Researcher: A histidine in a loop stands out at this site on the target, a DUF2171 domain-containing protein from Myxococcota.

The target sequence, possibly a single domain, is: MQVGDQVYLKEGGTMFGAVRAVHAHGLQIYVENSGDFDVKAEAVAAVHDGKVLLNPEKLGPALRTAISHAHRAEEAR

The starting antibody Fv is: VH: QVQLVQSGGEVKKPGASVKVSCKASGYTLTDLGISWVRQAPGQGLEWMGWIYFNSGLTNYEQKFQGRVTMTTDTSTGTAYMELRSLTSDDTAVYYCARLKETDDYDVWESGMDVWGQGTTVTVSS VL: DIQLTQSPDSLAVSLGERATINCKSSQSLLYDNDGKNYLAWYQQKPGQPPKLLIYWASTRASGVPDRFSGSGSGTDFTLTISSLQAEDVAVYYCQQDLELPWTFGGGTKVDIK

A model of the two together, with the target as the first chain:
């Protein structure tokens, strides 16, 4: 897992962000149209092929809202 | 109520490898983080790295990078730490410890709140 | 790497008296995003694994007696045992978990005077 890896909720899903930094307890991610969020290591479901999959059941409400806005903003263009 | 039970002590020769097991019980394994810490005789504590069970996500201390491998077996609830190319400097008690959980999604864990009993590894020629 | 320096190396305190252990960090342990200091304190008795006493500099772990308290912020931290008991004879370690690699202080041995 490294800076720049693409962030997803599921395999084959739409990318909503990227890894900004790797910390002692998890990672910081950039979410499109919403900025940076801290994500605990326990919320990472898998890491492979330059991708980080997050477990939506382990994400807080603010981050879940930001993810929904990432797709909505793109569609509105 | 989480318990961590480690494998028994081992005596090794220089150049060998050792693999220490740490079995977790009384806990859901979906997000368990395990740290490995060692303590040489009469010395302080030294952090080696951590691993998360389901993702396999690891971080190793730089001095062990390249000769340590941490793995998990979620079907048995067991974490493993393998240290290769042993020298007498690796003689120590090896502990596994649970990374403390919090209920807050936005606040990171701090501390290792449950520890295994320790596994003594002696490296002698 | 963040270095932790404990003082004193050893300490003898009469039963029922206050014991004070200091830990100084080479860098601030304050994480600005959550306002917490990522410093923990452990107690270790001979032949036993360490036991977590304090995390986030001042939060007592479950089951730890009230006589143990942590304080400090930034680079300077203190573990206080308000009324030393016989069972408190041990080595005490501070540990930072703000940045990798996680590091420990050198330990402070507490004995009964």
């Amino acid at each position: 897992m490294q800076v720049g890896d693409q962030v997803y909720l599921k395999e084959g899903g739409t990318m909503f962000g990227a890894v900004r930094a790797v910390h002692a307890h998890g990672l910081q991610i950039y979410v499109e149209n919403s900025g940076d969020f801290d994500v605990k290591a326990e919320a990472v479901a898998a890491v492979h092929d330059g991708k980080v999959l997050l477990n939506p059941e382990k994400l807080g409400p603010a981050l879940r809202t930001a993810i929904s806005h990432a797709h909505r903003a793109e569609e509105a263009r | 109520q989480v318990q961590l039970v480690q494998s028994g002590g081992e005596v090794k020769k220089p150049g060998a490898s050792v693999k220490v097991s740490c079995k977790a019980s009384g806990y859901t394994l979906t997000d368990l983080g395990i740290s490995w810490v060692r303590q040489a005789p009469g010395q302080g504590l030294e952090w080696m790295g951590w691993i998360y069970f389901n993702s396999g996500l690891t971080n190793y201390e730089q001095k062990f990078q390249g000769r340590v491998t941490m793995t998990t077996d979620t079907s048995t609830g067991t974490a493993y730490m393998e240290l290769r190319s042993l020298t007498s400097d690796d003689t120590a008690v090896y502990y596994c410890a649970r990374l403390k959980e919090t209920d807050d999604y936005d606040v990171w864990e701090s501390g290792m709140d449950v520890w295994g009993q320790g596994t003594t590894v002696t490296v002698s020629s | 790497d963040i270095q932790l320096t404990q003082s004193p190396d050893s300490l003898a305190v009469s039963l029922g008296e206050r014991a004070t252990i200091n830990c100084k960090s080479s860098q601030s342990l304050l994480y600005d995003n959550d306002g917490k200091n990522y410093l923990a304190w452990y107690q270790q008795k001979p032949g036993q694994p360490p036991k977590l006493l304090i995390y986030w500099a001042s939060t007592r772990a479950s089951g730890v007696p009230d006589r143990f308290s942590g304080s400090g912020s930034g680079t300077d931290f203190t573990l206080t045992i308000s009324s030393l008991q016989a069972e408190d004879v041990a080595v005490y370690y501070c540990q930072q978990d703000l940045e990798l690699p996680w590091t420990f202080g050198g330990g402070t041995k507490v004995d009964i005077k």

What surrounds that histidine?

Modeller: All structures and outcomes here are computed predictions, not measurements. Numbering runs sequentially along each chain; antibody residues carry HC (heavy chain) or LC (light chain), and unlabelled residues are the target's. His25 meets HC Trp108, LC Tyr38, LC Asp97 and LC Trp102. The antibody also reaches the charged Asp38, Lys40, Glu42 and Lys58.

Researcher: How does the first round, HC L57F/LC L100P, fare?

Modeller: It ranks lower than the starting design, our baseline. HC Leu57 rests against Met1 and LC Leu100 against Ala24, but the variant has no reliable pose, leaving the cause unclear.

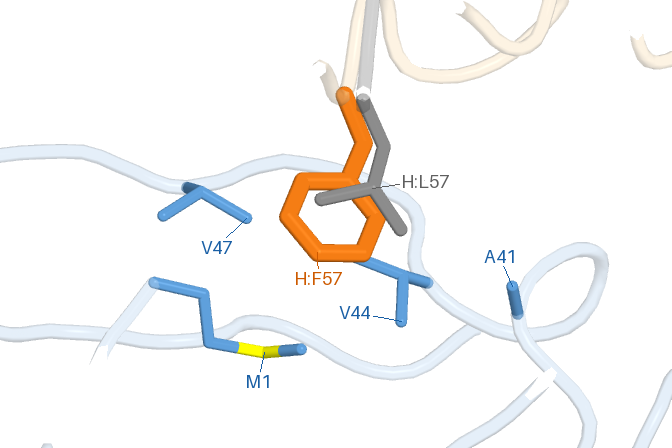
HC L57F near Met1 and Val44, with old side chains gray, new ones orange and target residues blue. Throughout, dashed lines are the polar contacts of just the one model drawn; some don't hold up in repeat predictions, and the text doesn't count them.

Researcher: And HC W108F/E109R?

Modeller: This is predicted to diminish binding. HC Trp108 covers His23, His25 and Asp38, while HC Glu109 hydrogen-bonds to His25 through its backbone. The new pose is too uncertain to interpret.

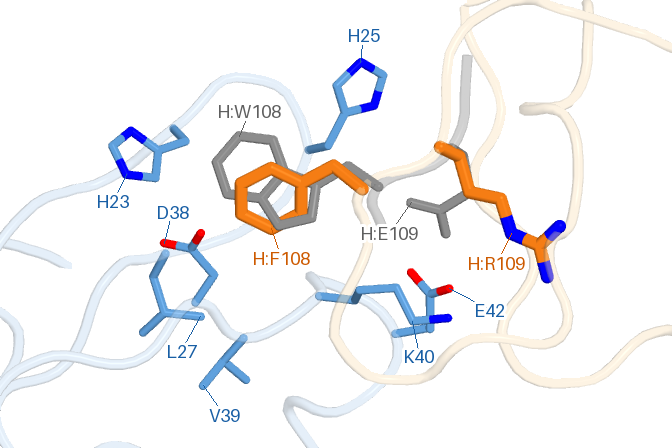
HC W108F/E109R with His25, Asp38 and Glu42.

Researcher: What about HC T102N/Y105P/LC A61D?

Modeller: It ranks higher and becomes the baseline. HC Asn102 keeps threonine's hydrogen bonds to Lys40. HC Pro105 lies against Leu59 and Gly60, giving up tyrosine's contact with Lys58, and LC position 61 makes no steady contact either way. Proline may stiffen the loop, but the contacts don't explain the gain.

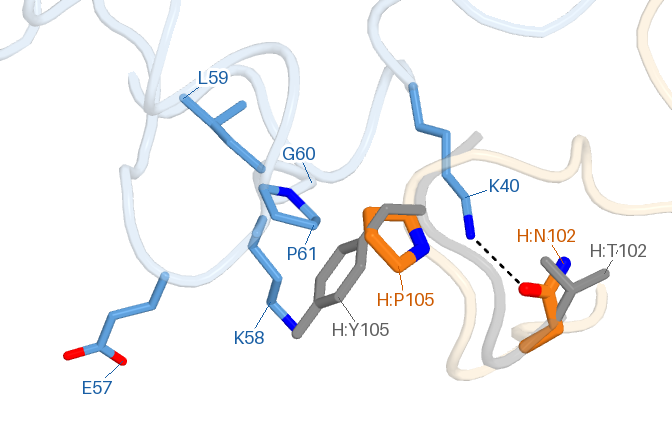
HC T102N/Y105P with Lys40, Leu59 and Gly60.

Researcher: Next, HC D31N/Y52P?

Modeller: That ranks far lower, without a trustworthy pose. The edits remove the charge that pairs HC Asp31 with Lys58, and the HC Tyr52 ring that covers Ala41 and Glu42. Either loss could be responsible.

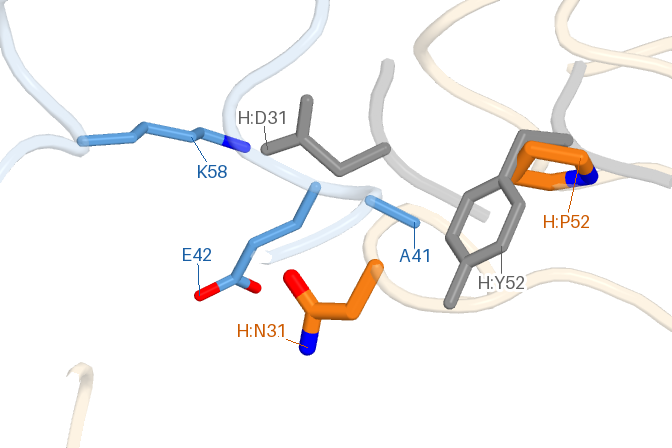
HC D31N/Y52P with Ala41, Glu42 and Lys58.

Researcher: HC S55M/E109Q/LC D97E?

Modeller: The round is predicted to diminish binding. HC Met55 extends serine's Val44 contact to Ala45 and Ala46, and LC Glu97 holds His25 as aspartate does. Neutral HC Gln109 escapes repulsion from Glu42 but forfeits a salt bridge to Lys40, which may outweigh the added packing.

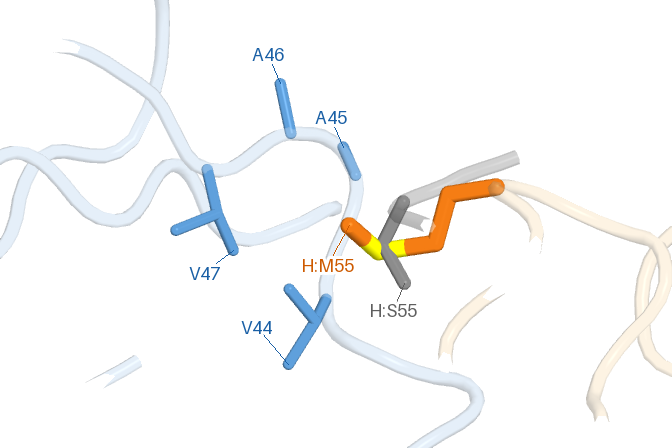
HC S55M with Val44, Ala45 and Ala46.

Researcher: What does HC W108F/E109R do on the current baseline?

Modeller: This time it ranks about level, so the baseline stays. The smaller HC Phe108 loses His23, while HC Arg109 trades the Lys40 salt bridge for one with Glu42. Gains and losses may cancel.

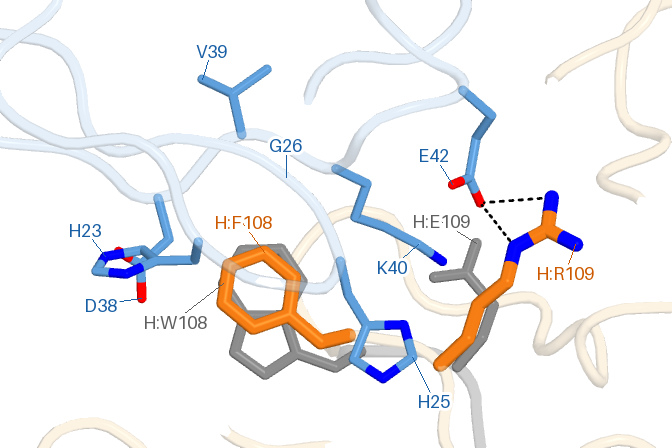
HC W108F/E109R with His23, His25, Lys40 and Glu42.

Researcher: And LC Y31L/D34S?

Modeller: The pair is predicted to boost binding and is carried forward. LC Leu31 loses tyrosine's hydrogen bond to Asp38, and LC position 34 has no steady contact before or after. Elsewhere, HC Asn59 and LC Leu100 engage His23, while HC Glu109 releases His25 and Lys40. The benefit may come from this resettling.

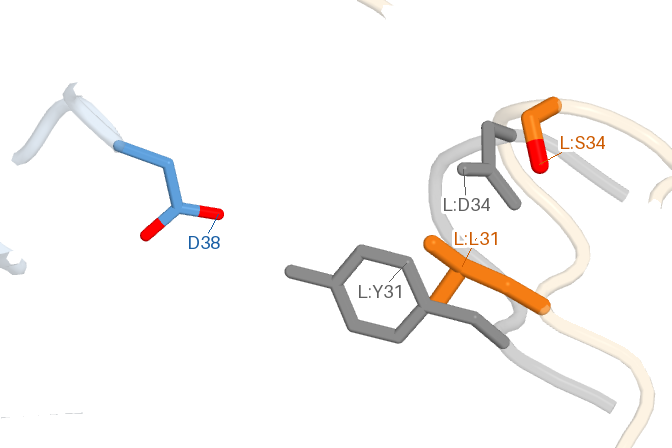
LC Y31L/D34S with Asp38.

Researcher: How about HC D31S/W108F?

Modeller: It ranks lower. HC Phe108 touches more than tryptophan does here, adding Asp38, Val39 and Lys40 to His25. But HC Ser31 reduces the Lys58 salt bridge to a hydrogen bond, and HC Asn59 releases His23. Those polar losses may dominate.

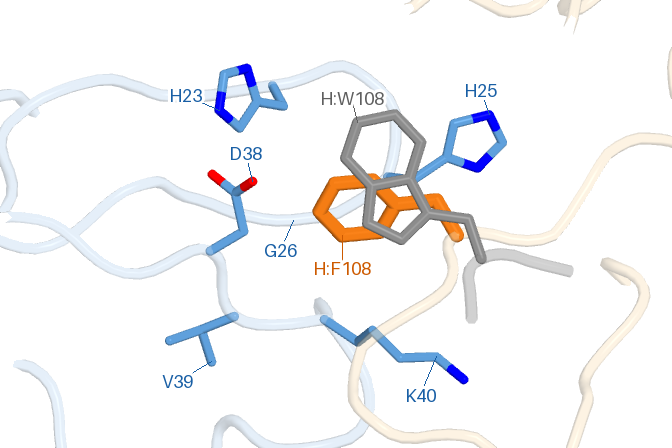
HC W108F with His25, Asp38, Val39 and Lys40.

Researcher: HC S55T/E101R?

Modeller: These edits are predicted to diminish binding sharply. HC Arg101 turns repulsion from Glu42 into a salt bridge, yet branched HC Thr55 only grazes Val44, where serine packs. Hydrogen bonds from HC Trp50 and HC Asn59 to the backbone of Ala24 and His23 also vanish, perhaps costing more than the bridge gains.

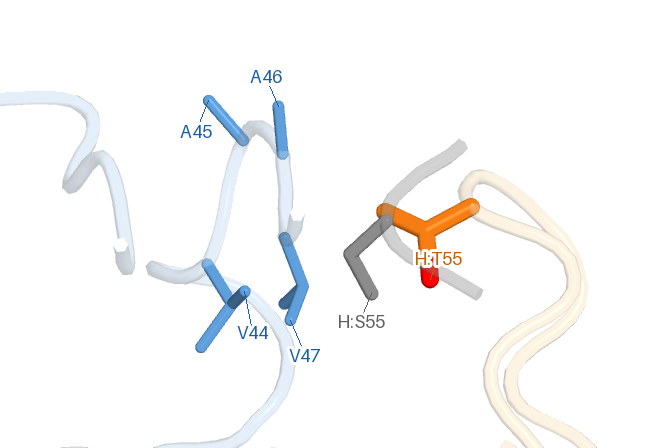
HC S55T with Val44, Ala45 and Ala46.

Researcher: What comes of HC D31E/D106Y/LC D97I?

Modeller: It ranks far lower. HC Glu31 keeps the Lys58 bridge, LC Ile97 keeps its His25 contacts, and HC Tyr106 settles on Gly60 and Pro61, which aspartate merely brushes. LC Leu100 leaves His23 and HC Glu109 nears the like-charged Glu42, but the contacts hardly explain so large a drop.

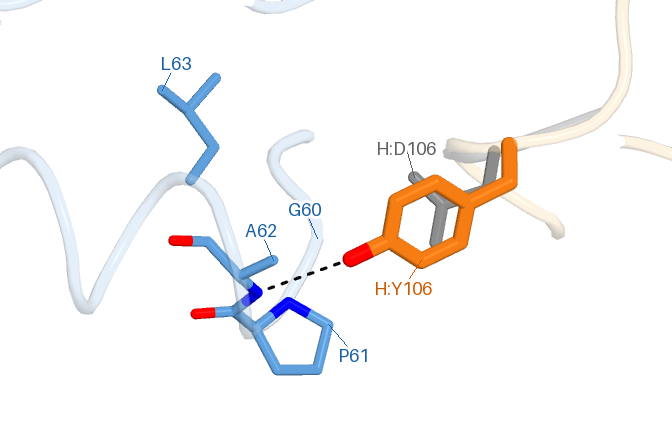
HC D106Y with Gly60, Pro61 and Ala62.

Researcher: And HC T30D/E101S?

Modeller: This ranks higher, giving a new baseline. Small, neutral HC Ser101 sits against Glu42, where glutamate puts two negative charges close together. HC Asp30 just reaches Lys58, unlike threonine, and HC Asn102 regains a backbone hydrogen bond to Lys40. Better charge matching plausibly helps, though the edits aren't separated.

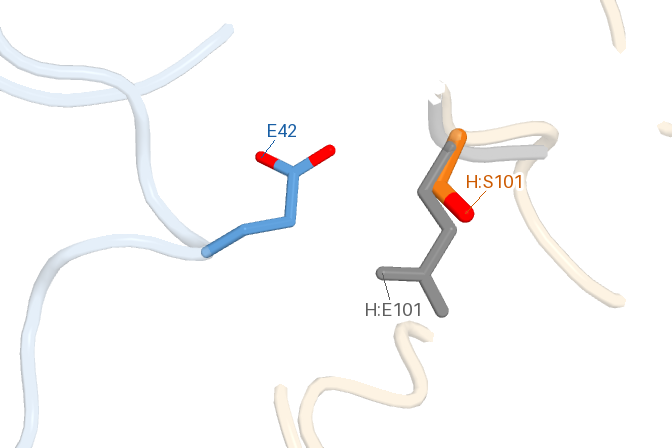
HC E101S with Glu42.

Researcher: HC V107I/LC L29V?

Modeller: Predicted binding is essentially unchanged, and neither edit is kept. HC position 107 bonds to Lys40 through its backbone with either side chain, and LC position 29 makes no steady contact.

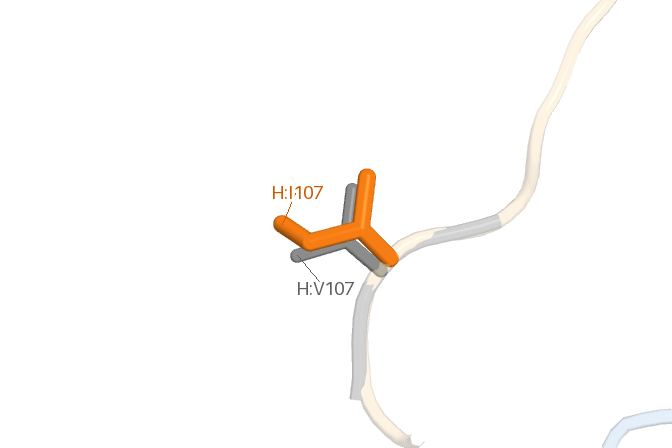
HC V107I, with no target residue close enough to be drawn.

Researcher: What about HC Y52R/L57T?

Modeller: The design ranks far lower. HC Arg52 keeps Ala41 but loses Glu42, despite their opposite charges. HC Thr57 gives up leucine's contacts with Met1, Leu27 and Ala41. The pose shifts and the Lys58 bridge breaks, suggesting that the ring and the leucine help seat the antibody.

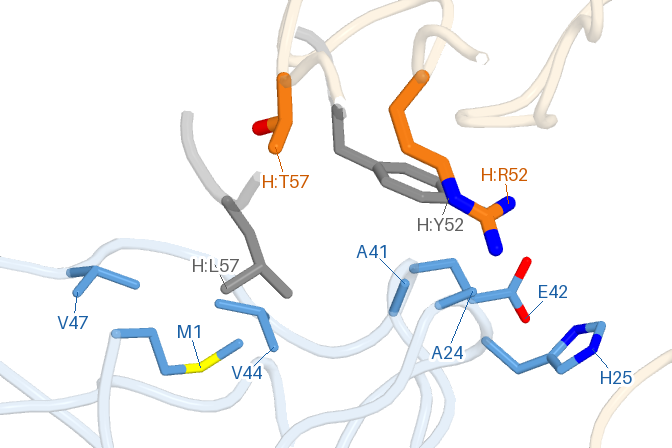
HC Y52R/L57T with Met1, Ala41 and Glu42.

Researcher: And LC L31Y/W102M?

Modeller: It is predicted to boost binding and becomes the baseline. The restored LC Tyr31 packs against Asp38 and hydrogen-bonds to it, where leucine makes no steady contact. Flexible LC Met102 keeps tryptophan's Ala24 contact, and HC Trp108 gains Gly26 and Leu27. Since an earlier gain came with removing this tyrosine, its value may depend on its surroundings.

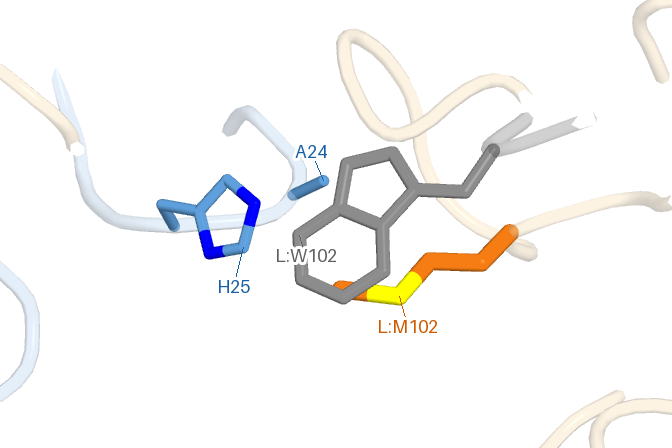
LC W102M with Ala24 and His25.

Researcher: LC Y31S/D97I/L100M?

Modeller: That ranks far lower. LC Ser31 scarcely reaches Asp38, nonpolar LC Ile97 loses both of aspartate's hydrogen bonds to His25, and LC Met100 keeps Ala24 but drops His23. HC Trp108 and HC Glu109 also release His25, so a loosened grip on this loop is a likely cause.

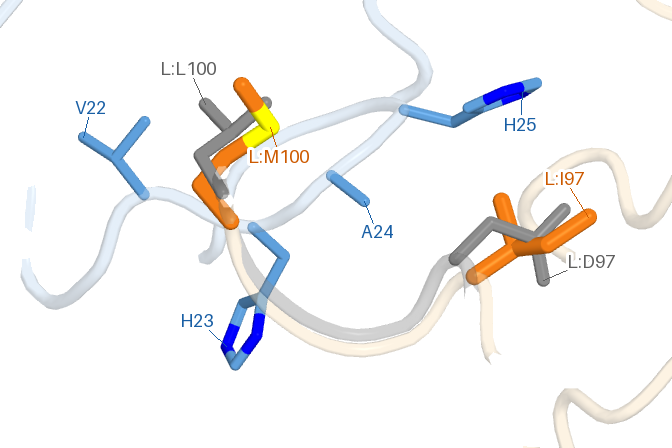
LC D97I/L100M with His23, Ala24 and His25.

Researcher: Which design is best overall?

Modeller: The one carrying HC T30D/E101S/T102N/Y105P and LC D34S/A61D/W102M. It ranks far higher than the start, with a confidently predicted interface.

Its sequence is: VH: QVQLVQSGGEVKKPGASVKVSCKASGYTLDDLGISWVRQAPGQGLEWMGWIYFNSGLTNYEQKFQGRVTMTTDTSTGTAYMELRSLTSDDTAVYYCARLKSNDDPDVWESGMDVWGQGTTVTVSS VL: DIQLTQSPDSLAVSLGERATINCKSSQSLLYDNSGKNYLAWYQQKPGQPPKLLIYWASTRDSGVPDRFSGSGSGTDFTLTISSLQAEDVAVYYCQQDLELPMTFGGGTKVDIK

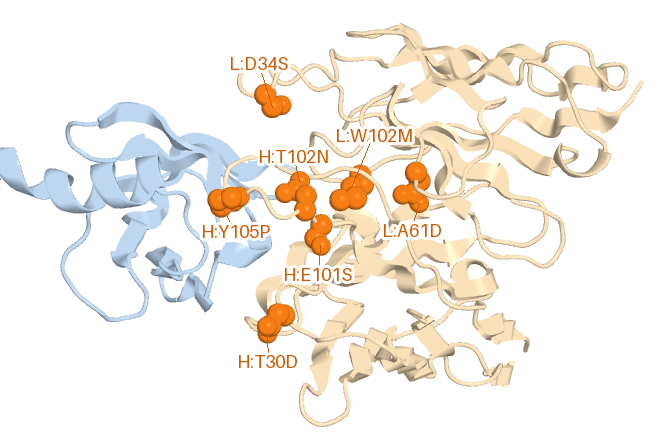
The final complex, with the target pale blue, the antibody pale orange and side chains that differ from the start as orange spheres.

Researcher: So what does this target want from a binder?

Modeller: The predictions favor enclosing His23, Ala24 and His25 with an aromatic at HC 108, aspartate at LC 97, leucine at LC 100 and a backbone-binding HC Trp50. Asp38 takes hydrogen bonds from LC Tyr31 and LC Asn33, and Lys40 from HC Asn102 and the neighbouring backbone. Lys58 suits aspartate at HC 31, while Glu42 suits a small neutral residue at HC 101. HC Tyr52 and HC Leu57 supply packing from Ala41 to Val47, and HC Pro105 fits against Leu59 and Gly60.

The predictions discourage replacing HC Asp31, HC Tyr52, HC Ser55, HC Leu57, LC Asp97 or LC Leu100: every round doing so ranks lower, though always with several edits at once. They also argue against gaining a salt bridge or extra packing at the expense of existing polar contacts.